# Side-chain replacements in a minibinder against a (2Fe-2S)-binding protein

## The target and its site

The target is a (2Fe-2S)-binding protein from Sphingomonadaceae, and the sequence used here may represent one domain of it.

Target sequence: MPKLIFVEHDGTTVETEAPVGETVMRAARAAGVAGIVGECGGGMSCLTCHCYVARAAIDRIAPAGPVERELLGCVVTAQENSRLACQIVVTAALDGARFDLPAWQG

The starting design is a helical minibinder of 79 residues: SEEERGRRVFRVLESQLKRIIRELERRRDREGRRLLREMKRTLRKFERRYRSGRMDYRDMMRFVREKERPFVDYLERIQ

The predicted pose of the binder on its target:
């Protein structure tokens, strides 16, 4: 199973393995990552699974669709490498990918 | 459609403001209490302007983003 690395805002690092096909949000939640809330469960009606994708992993993830890009426009802390973790599907290509988490979801 | 987009953006931003208010209700410091009052006023104004049809989705995003930034900065300081 691919290994995912989550870095909380305070620097705490959580590593977990996740099955191919699961979302990064669900993997983070299953691993007890505090910085991912996922209030809407991936329904694209909240902003609470925001993450920053490390540079090395950006090209290994399918680009954000139009609805995701629209919602990211609502996120004050969004950067060029921002994604909604519920919209990133785990693949073998994501083994070792790092996701940095904001201080506040939203 | 632009109407569907507007409704989606409104619901997301309304939920976001309510989340901010819930977090601030747990704060006891002067700055946190001041931000709480500001965010409650912001939520009421946001809902009123949306109902009146006077905000497109870009106006909504700008309105909330300007109010959310001070809250995020506050959280960074108290960690």
């Amino acid at each position: 199973m691919p290994k995912l690395i989550f870095v909380e805002h305070d620097g705490t690092t959580v590593e977990t393995e996740a099955p191919v096909g699961e979302t990064v949000m669900r993997a983070a939640r299953a691993a007890g990552v505090a910085g991912i809330v996922g209030e809407c469960g991936g329904g694209m009606s909240c902003l609470t699974c925001h993450c920053y994708v490390a540079r090395a992993a950006i090209d290994r993830i399918a680009p954000a669709g139009p609805v995701e890009r629209e919602l990211l426009g609502c996120v004050v802390t969004a950067q060029e490498n921002s994604r909604l973790a519920c919209q990133i599907v785990v693949t073998a290509a994501l083994d070792g990918a790092r996701f940095d988490l904001p201080a506040w979801q939203g | 459609s632009e109407e569907e987009r507007g409704r989606r953006v409104f619901r997301v931003l309304e939920s976001q403001l309510k989340r901010i208010i819930r977090e601030l209700e747990r704060r006891r410091d002067r700055e946190g209490r001041r931000l709480l009052r500001e965010m409650k006023r912001t939520l009421r104004k946001f809902e009123r302007r949306y109902r009146s049809g006077r905000m497109d989705y870009r106006d909504m995003m700008r309105f909330v983003r300007e109010k959310e930034r001070p809250f995020v900065d506050y959280l960074e300081r108290i960690q």

The site comprises a helical stretch of the target (V67, E70, L71, G73 and C74), the loop that follows it (V75 to T77), further loop residues (E39 and M44 to T48) and the C-terminal tail (A103 to G106). The binder meets this surface with its first and third helices. All structures and changes in binding described here come from computation, and none has been measured. Each round makes one or two replacements in the best design so far and is judged against that design.

## The target helix and its neighbouring loops

Round 1 makes the replacement M61R in the binder's third helix, where methionine rests against target G73 and C74. The change is expected to enhance affinity and is carried forward. Arginine keeps both contacts, while binder R19 loses its salt bridge to target E39. The contacts do not explain the gain, although a polar side chain may suit a position near the target's acidic E70.

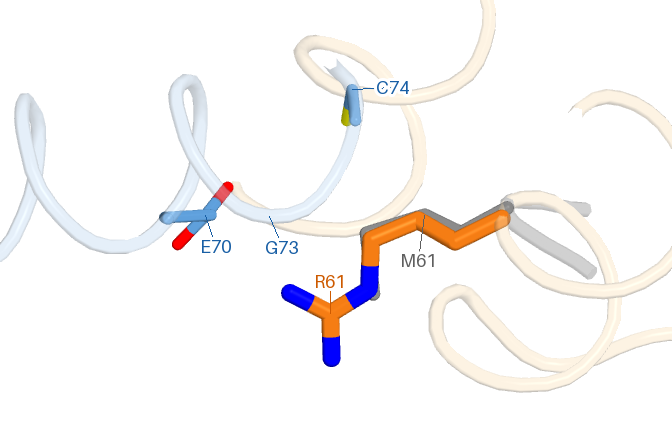
M61R beside target E70, G73 and C74, with the old side chain in gray, the new one in orange and target residues in blue. Dashes in these pictures mark polar contacts in a single prediction; the text follows the consensus of the predictions, so the two can differ.

Round 2 combines R19L and Q79W. In the first helix, R19 touches target T48 and W104 and hydrogen-bonds to the Q105 backbone, while the terminal Q79 only grazes target H9 and A103. The pair is expected to reduce affinity greatly and is discarded. W79 lies against target A103, but L19 hardly reaches E39 and T48. Binder R22 also loses its salt bridge to target E39, and binder R65 its bond to G73. This round alone cannot apportion the loss.

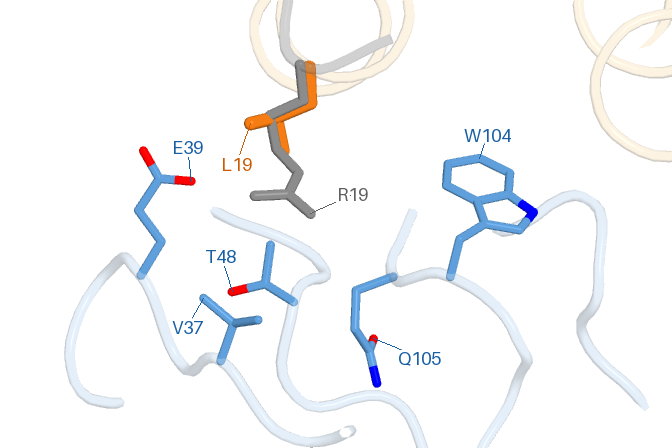
R19L with target V37, E39, T48, W104 and Q105.

In round 3, L13K replaces a first-helix leucine that sits against target C74. Predicted affinity falls, so leucine stays. The lysine hydrogen-bonds to the C74 backbone, but binder R19, R22 and R61 lose contacts with target Q105, E39 and G73, respectively. The new bond probably does not repay the cost of bringing a charge into a nonpolar contact.

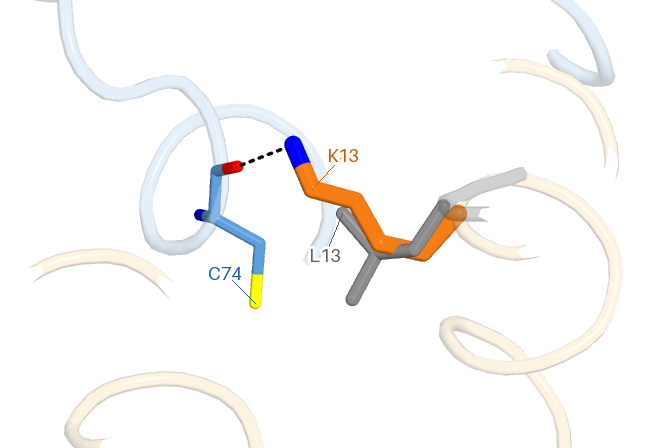
L13K next to target C74.

Round 4 introduces R65P in the third helix, where arginine hydrogen-bonds to the backbone of target G73 and V75 and leans on V76. Affinity is expected to remain about the same, and the replacement is not kept. Proline touches target C74 and V76 without either bond. Its packing may offset the lost bonds and the strain that proline usually brings to a helix.

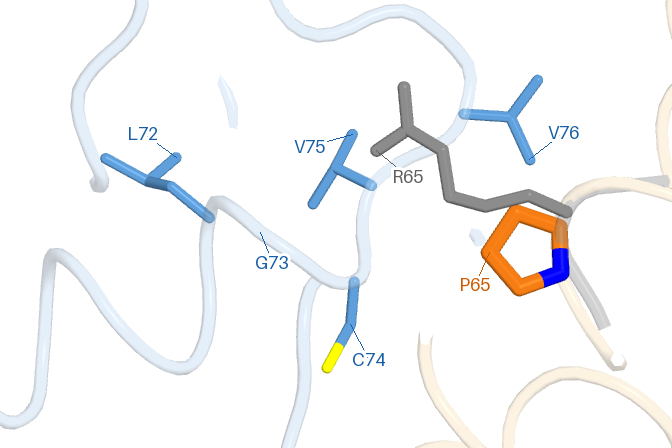
R65P alongside target L72, G73, C74, V75 and V76.

## The surface around target L47 and T48

Round 5 tests V12L in the first helix, where valine nestles against target S45, L47 and L71. The replacement is expected to reduce affinity and is dropped. Leucine keeps these partners and adds C46, yet binder R8 parts from target V67 and L71, and binder V9 from target E70. The larger side chain may hold the preceding turn of the helix away from the target.

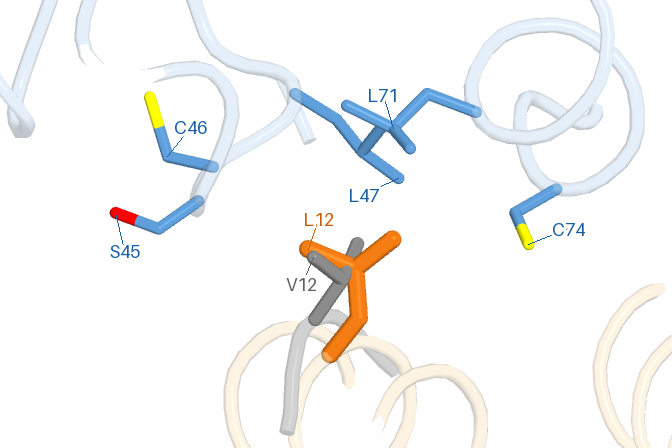
V12L among target S45, C46, L47, L71 and C74.

Round 6 exchanges the same valine, with its contacts to target S45, L47 and L71, through V12Y. A large reduction in affinity is expected, and valine remains. Tyrosine lies against target C46, L47 and C74, giving up S45 and L71. Binder R8 loses target V67, and binder R19 its bond to Q105, which suggests that the ring is too bulky to fit without disturbing the helix.

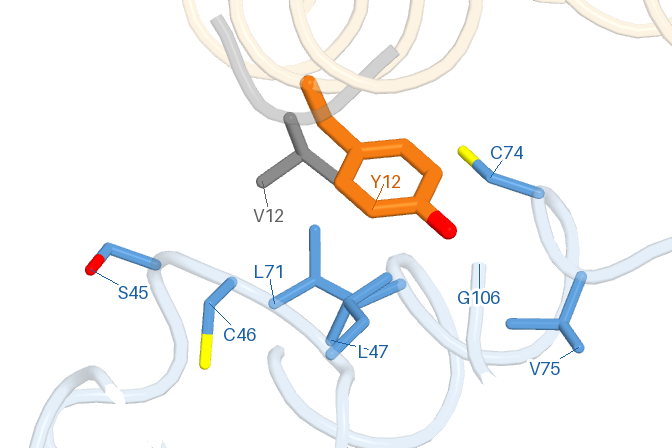
V12Y with target S45, C46, L47, L71, C74, V75 and G106.

Round 7 pairs V12Y with R5L, replacing both that valine and a first-helix arginine that forms a salt bridge with target E70. This design is also expected to reduce affinity sharply and is set aside. L5 still touches E70, but neither it nor binder R8 makes a salt bridge there. Y12 contacts target C46, L47, C74 and V75 and bonds to the G106 backbone, while R8 reaches target G43 and M44. The new contacts may reflect a displaced helix more than a closer fit.

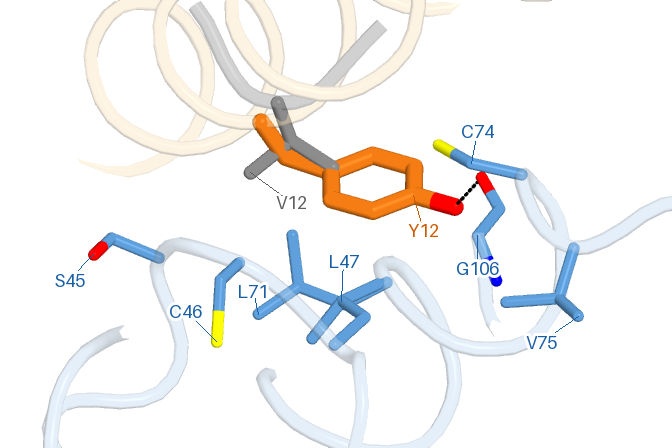
The V12Y replacement of the pair, with target S45, C46, L47, L71, C74, V75 and G106.

In round 8, R19V shortens the side chain that spans target T48, W104 and the Q105 backbone. Predicted affinity drops steeply, and arginine is retained. Valine only brushes these residues, so the likely cause is a loss of both reach and hydrogen bonding.

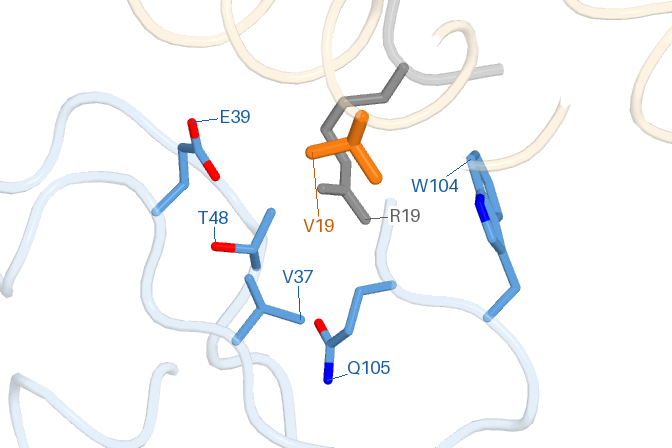
R19V near target V37, E39, T48, W104 and Q105.

## Target C74 and the C-terminal tail

Round 9 makes two replacements, L13F and R61F. Both original residues touch target C74, and R61 also touches G73. Together the changes are expected to reduce affinity greatly, and neither is kept. Both rings contact C74, but position 61 loses G73, and binder V9 separates from target E70. Crowding around C74 is plausible, although the effect of each ring cannot be separated.

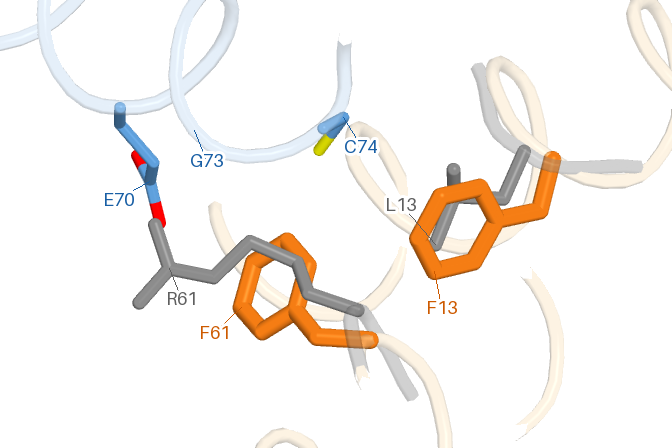
R61F and L13F around target E70, G73 and C74.

Round 10 applies R19L alone, removing the arginine that meets target T48, W104 and Q105. It is expected to reduce affinity and is not adopted. Leucine makes only glancing contact with target E39, T48 and W104 and, like valine, has no side-chain donor for the Q105 backbone. The loss is smaller than in round 2, suggesting that Q79W adds a cost of its own in that pair.

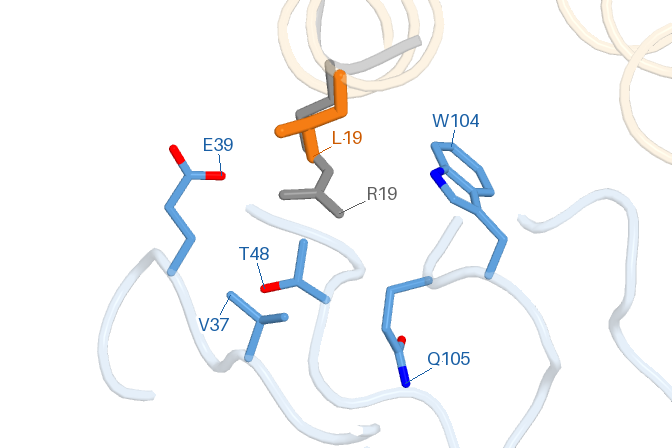
R19L as a single replacement, with target V37, E39, T48, W104 and Q105.

Round 11 places E76S in the binder's third helix. This glutamate hydrogen-bonds to target H9 in the starting design but has no lasting target contact in the best design so far. Predicted affinity is essentially unchanged, and glutamate stays. Serine finds no stable partner either, although binder Q16 gains a bond to the backbone of target Q105.

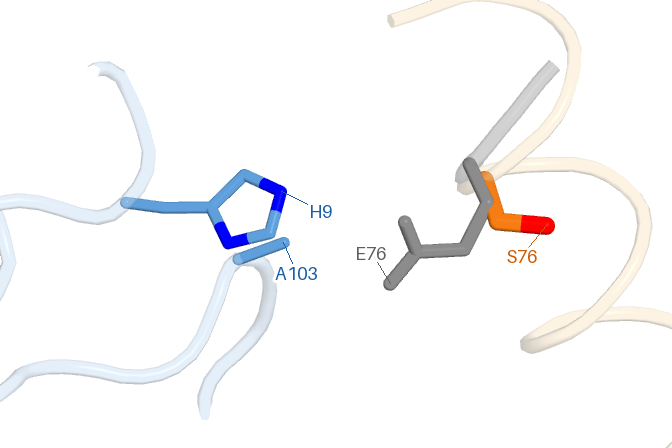
E76S with target H9 and A103.

Round 12 replaces the same unengaged glutamate through E76Q. No appreciable change in affinity is expected, and the design is left as it was. Glutamine also lacks a persistent contact, so this position probably contributes little to the interface.

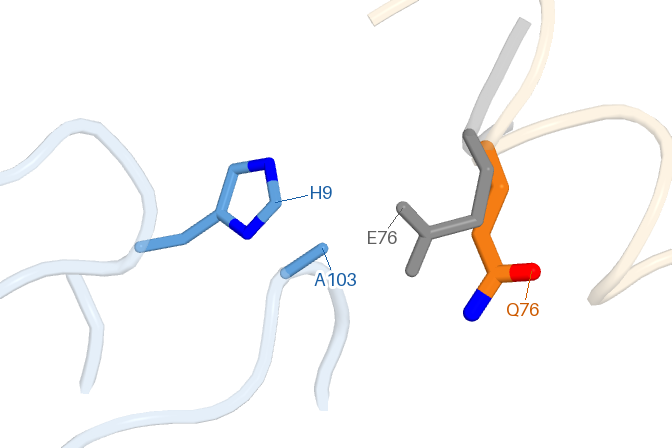
E76Q with target H9 and A103.

## Target E70 to V76 and the binder's periphery

In round 13, R5K alters the arginine that lies against target E70 and pairs with its charge. Affinity is expected to hold roughly level, and lysine is not taken forward. It touches E70 without forming the salt bridge. That bridge appears dispensable, perhaps because binder R8 still supplies one.

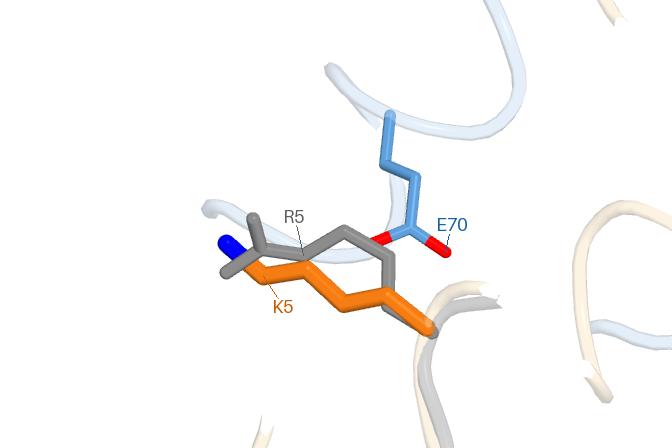
R5K beside target E70.

Round 14 introduces R65K, where arginine bonds to the backbone of target G73 and V75 and rests on V76. The replacement is expected to enhance affinity, giving a new best design so far. Lysine keeps the G73 bond and the V76 contact, gives up the V75 bond and adds packing against C74. Proline also reaches C74 without any gain, so the benefit may come from combining that packing with a backbone bond and a residue suited to a helix.

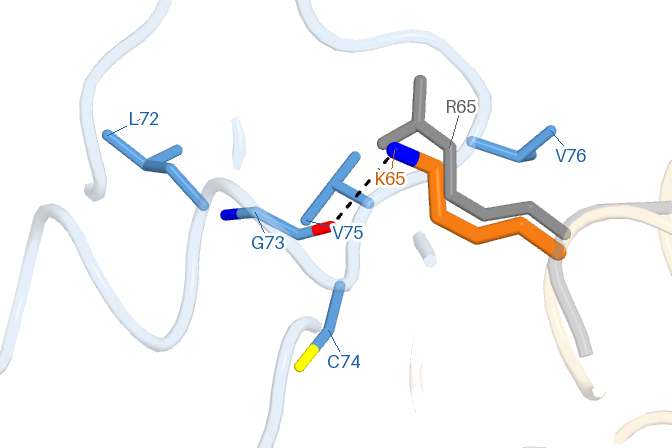
R65K alongside target L72, G73, C74, V75 and V76.

Round 15 reverses a charge in the binder's second helix with E47R, at a glutamate that has no sustained contact with the target. Predicted affinity stays about the same, and the replacement is dropped. Arginine is equally unengaged, presumably because the position is too far from the interface.

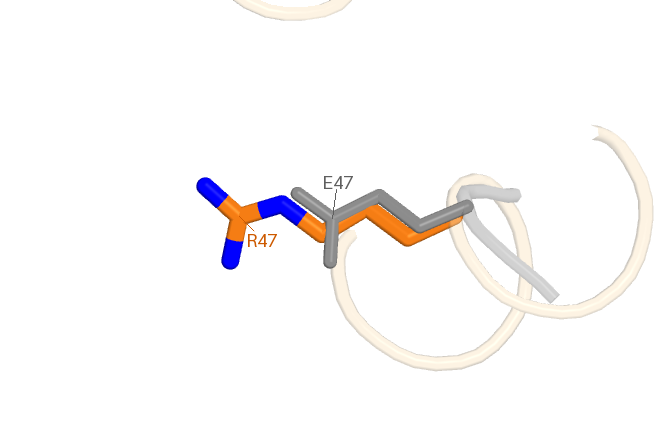
E47R, with no target residue close enough to be drawn.

## Across the interface from target S45 to G106

Round 16 tests V12T, at a valine that now contacts target S45, C46, L47 and L71. The change is expected to reduce affinity, so valine is kept. Threonine preserves these contacts and adds a hydrogen bond to the S45 backbone, while binder R8, V9 and Q16 lose packing against target L71, C74 and G106, respectively. Because the two side chains are similar in size, the likely cost is placing a hydroxyl near the target's leucines.

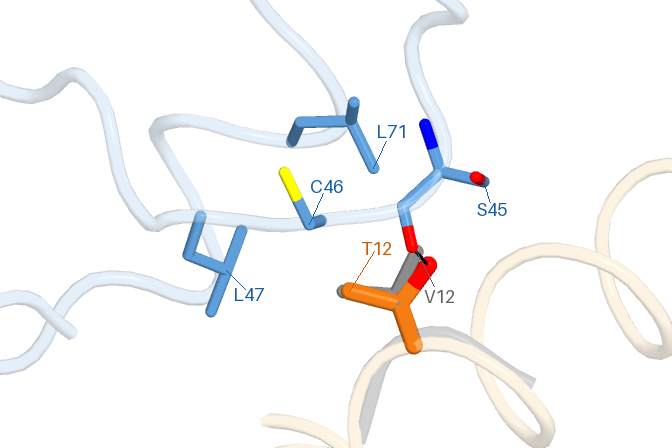
V12T among target S45, C46, L47 and L71.

Round 17 combines Q16N and I78V. Q16, in the first helix, bonds to the backbone of target Q105 and touches G106, whereas I78, in the third, has no regular target partner. The pair is expected to enhance affinity, and both replacements are carried forward. N16 keeps only the G106 contact, and V78 remains unengaged. Binder V72 gains target T77, while binder R22 and E68 lose target E39 and V76. These contacts offer no clear explanation, and neither replacement can be credited alone.

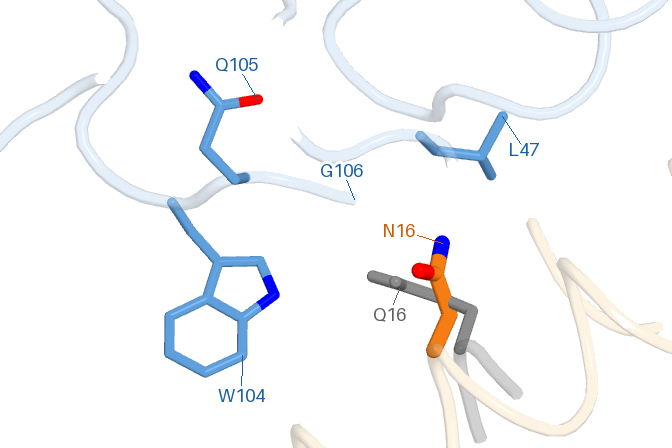
Q16N with target L47, W104, Q105 and G106.

Round 18 makes R61Q and L75I in the third helix, where R61 lies against target G73 and C74, and L75 against target W104. Enhanced affinity is expected, and both are retained. The new residues preserve those contacts, and Q61 adds a hydrogen bond to the backbone of target E70. Binder N16, K65 and V72 gain target L47, V75 and V76, respectively, while binder R8, V9 and R19 lose L71, C74 and W104. The new bond or the redistributed packing may help, but the two replacements are not tested separately.

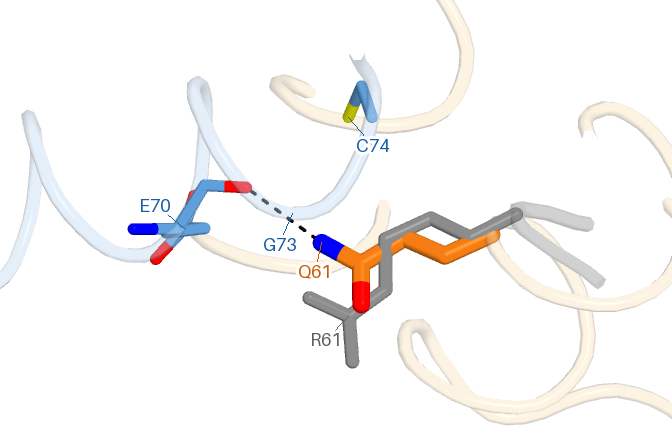
R61Q beside target E70, G73 and C74.

## The interface as a whole

The best design overall is that of round 18, which differs from the start by Q16N, M61Q, R65K, L75I and I78V. Together these replacements are expected to enhance affinity greatly, and the interface is predicted with confidence.

Final sequence: SEEERGRRVFRVLESNLKRIIRELERRRDREGRRLLREMKRTLRKFERRYRSGRMDYRDMQRFVKEKERPFVDYIERVQ

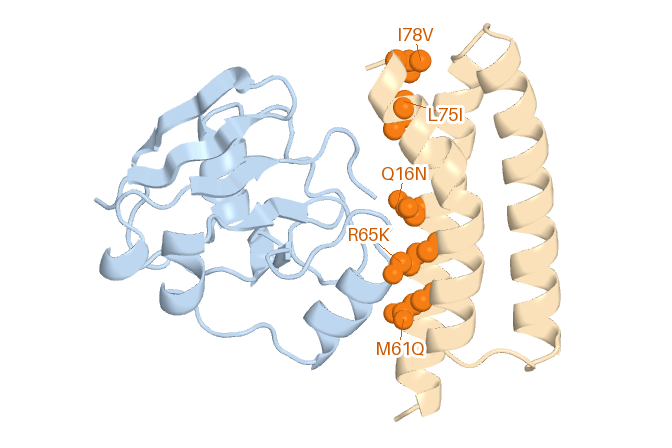
The whole final complex, with the target in pale blue, the binder in pale orange and the side chains that differ from the start as orange spheres.

On the binder's first helix, the predictions favor a small nonpolar valine at position 12 against target S45, L47 and L71, and leucine at 13 against C74. They favor arginine at 19, long enough to touch target T48 and bond to the Q105 backbone. Positive side chains at 5 and 8 face target E70, with lysine tolerated at 5, and asparagine at 16 fits against target L47 and G106.

On the third helix, the predictions favor polar side chains that both pack and bond to the target backbone: lysine at 65 and, on the evidence of a paired change, glutamine at 61. Nonpolar binder residues complete the surface, with V72 on target V76 and with F71 and I75 joining the first helix's I20 around target W104. Binder positions 47 and 76 appear indifferent to the replacements tried. The predictions argue against extra bulk or polarity at 12, lysine at 13, shorter nonpolar side chains at 19, and aromatic rings at 13 and 61 together.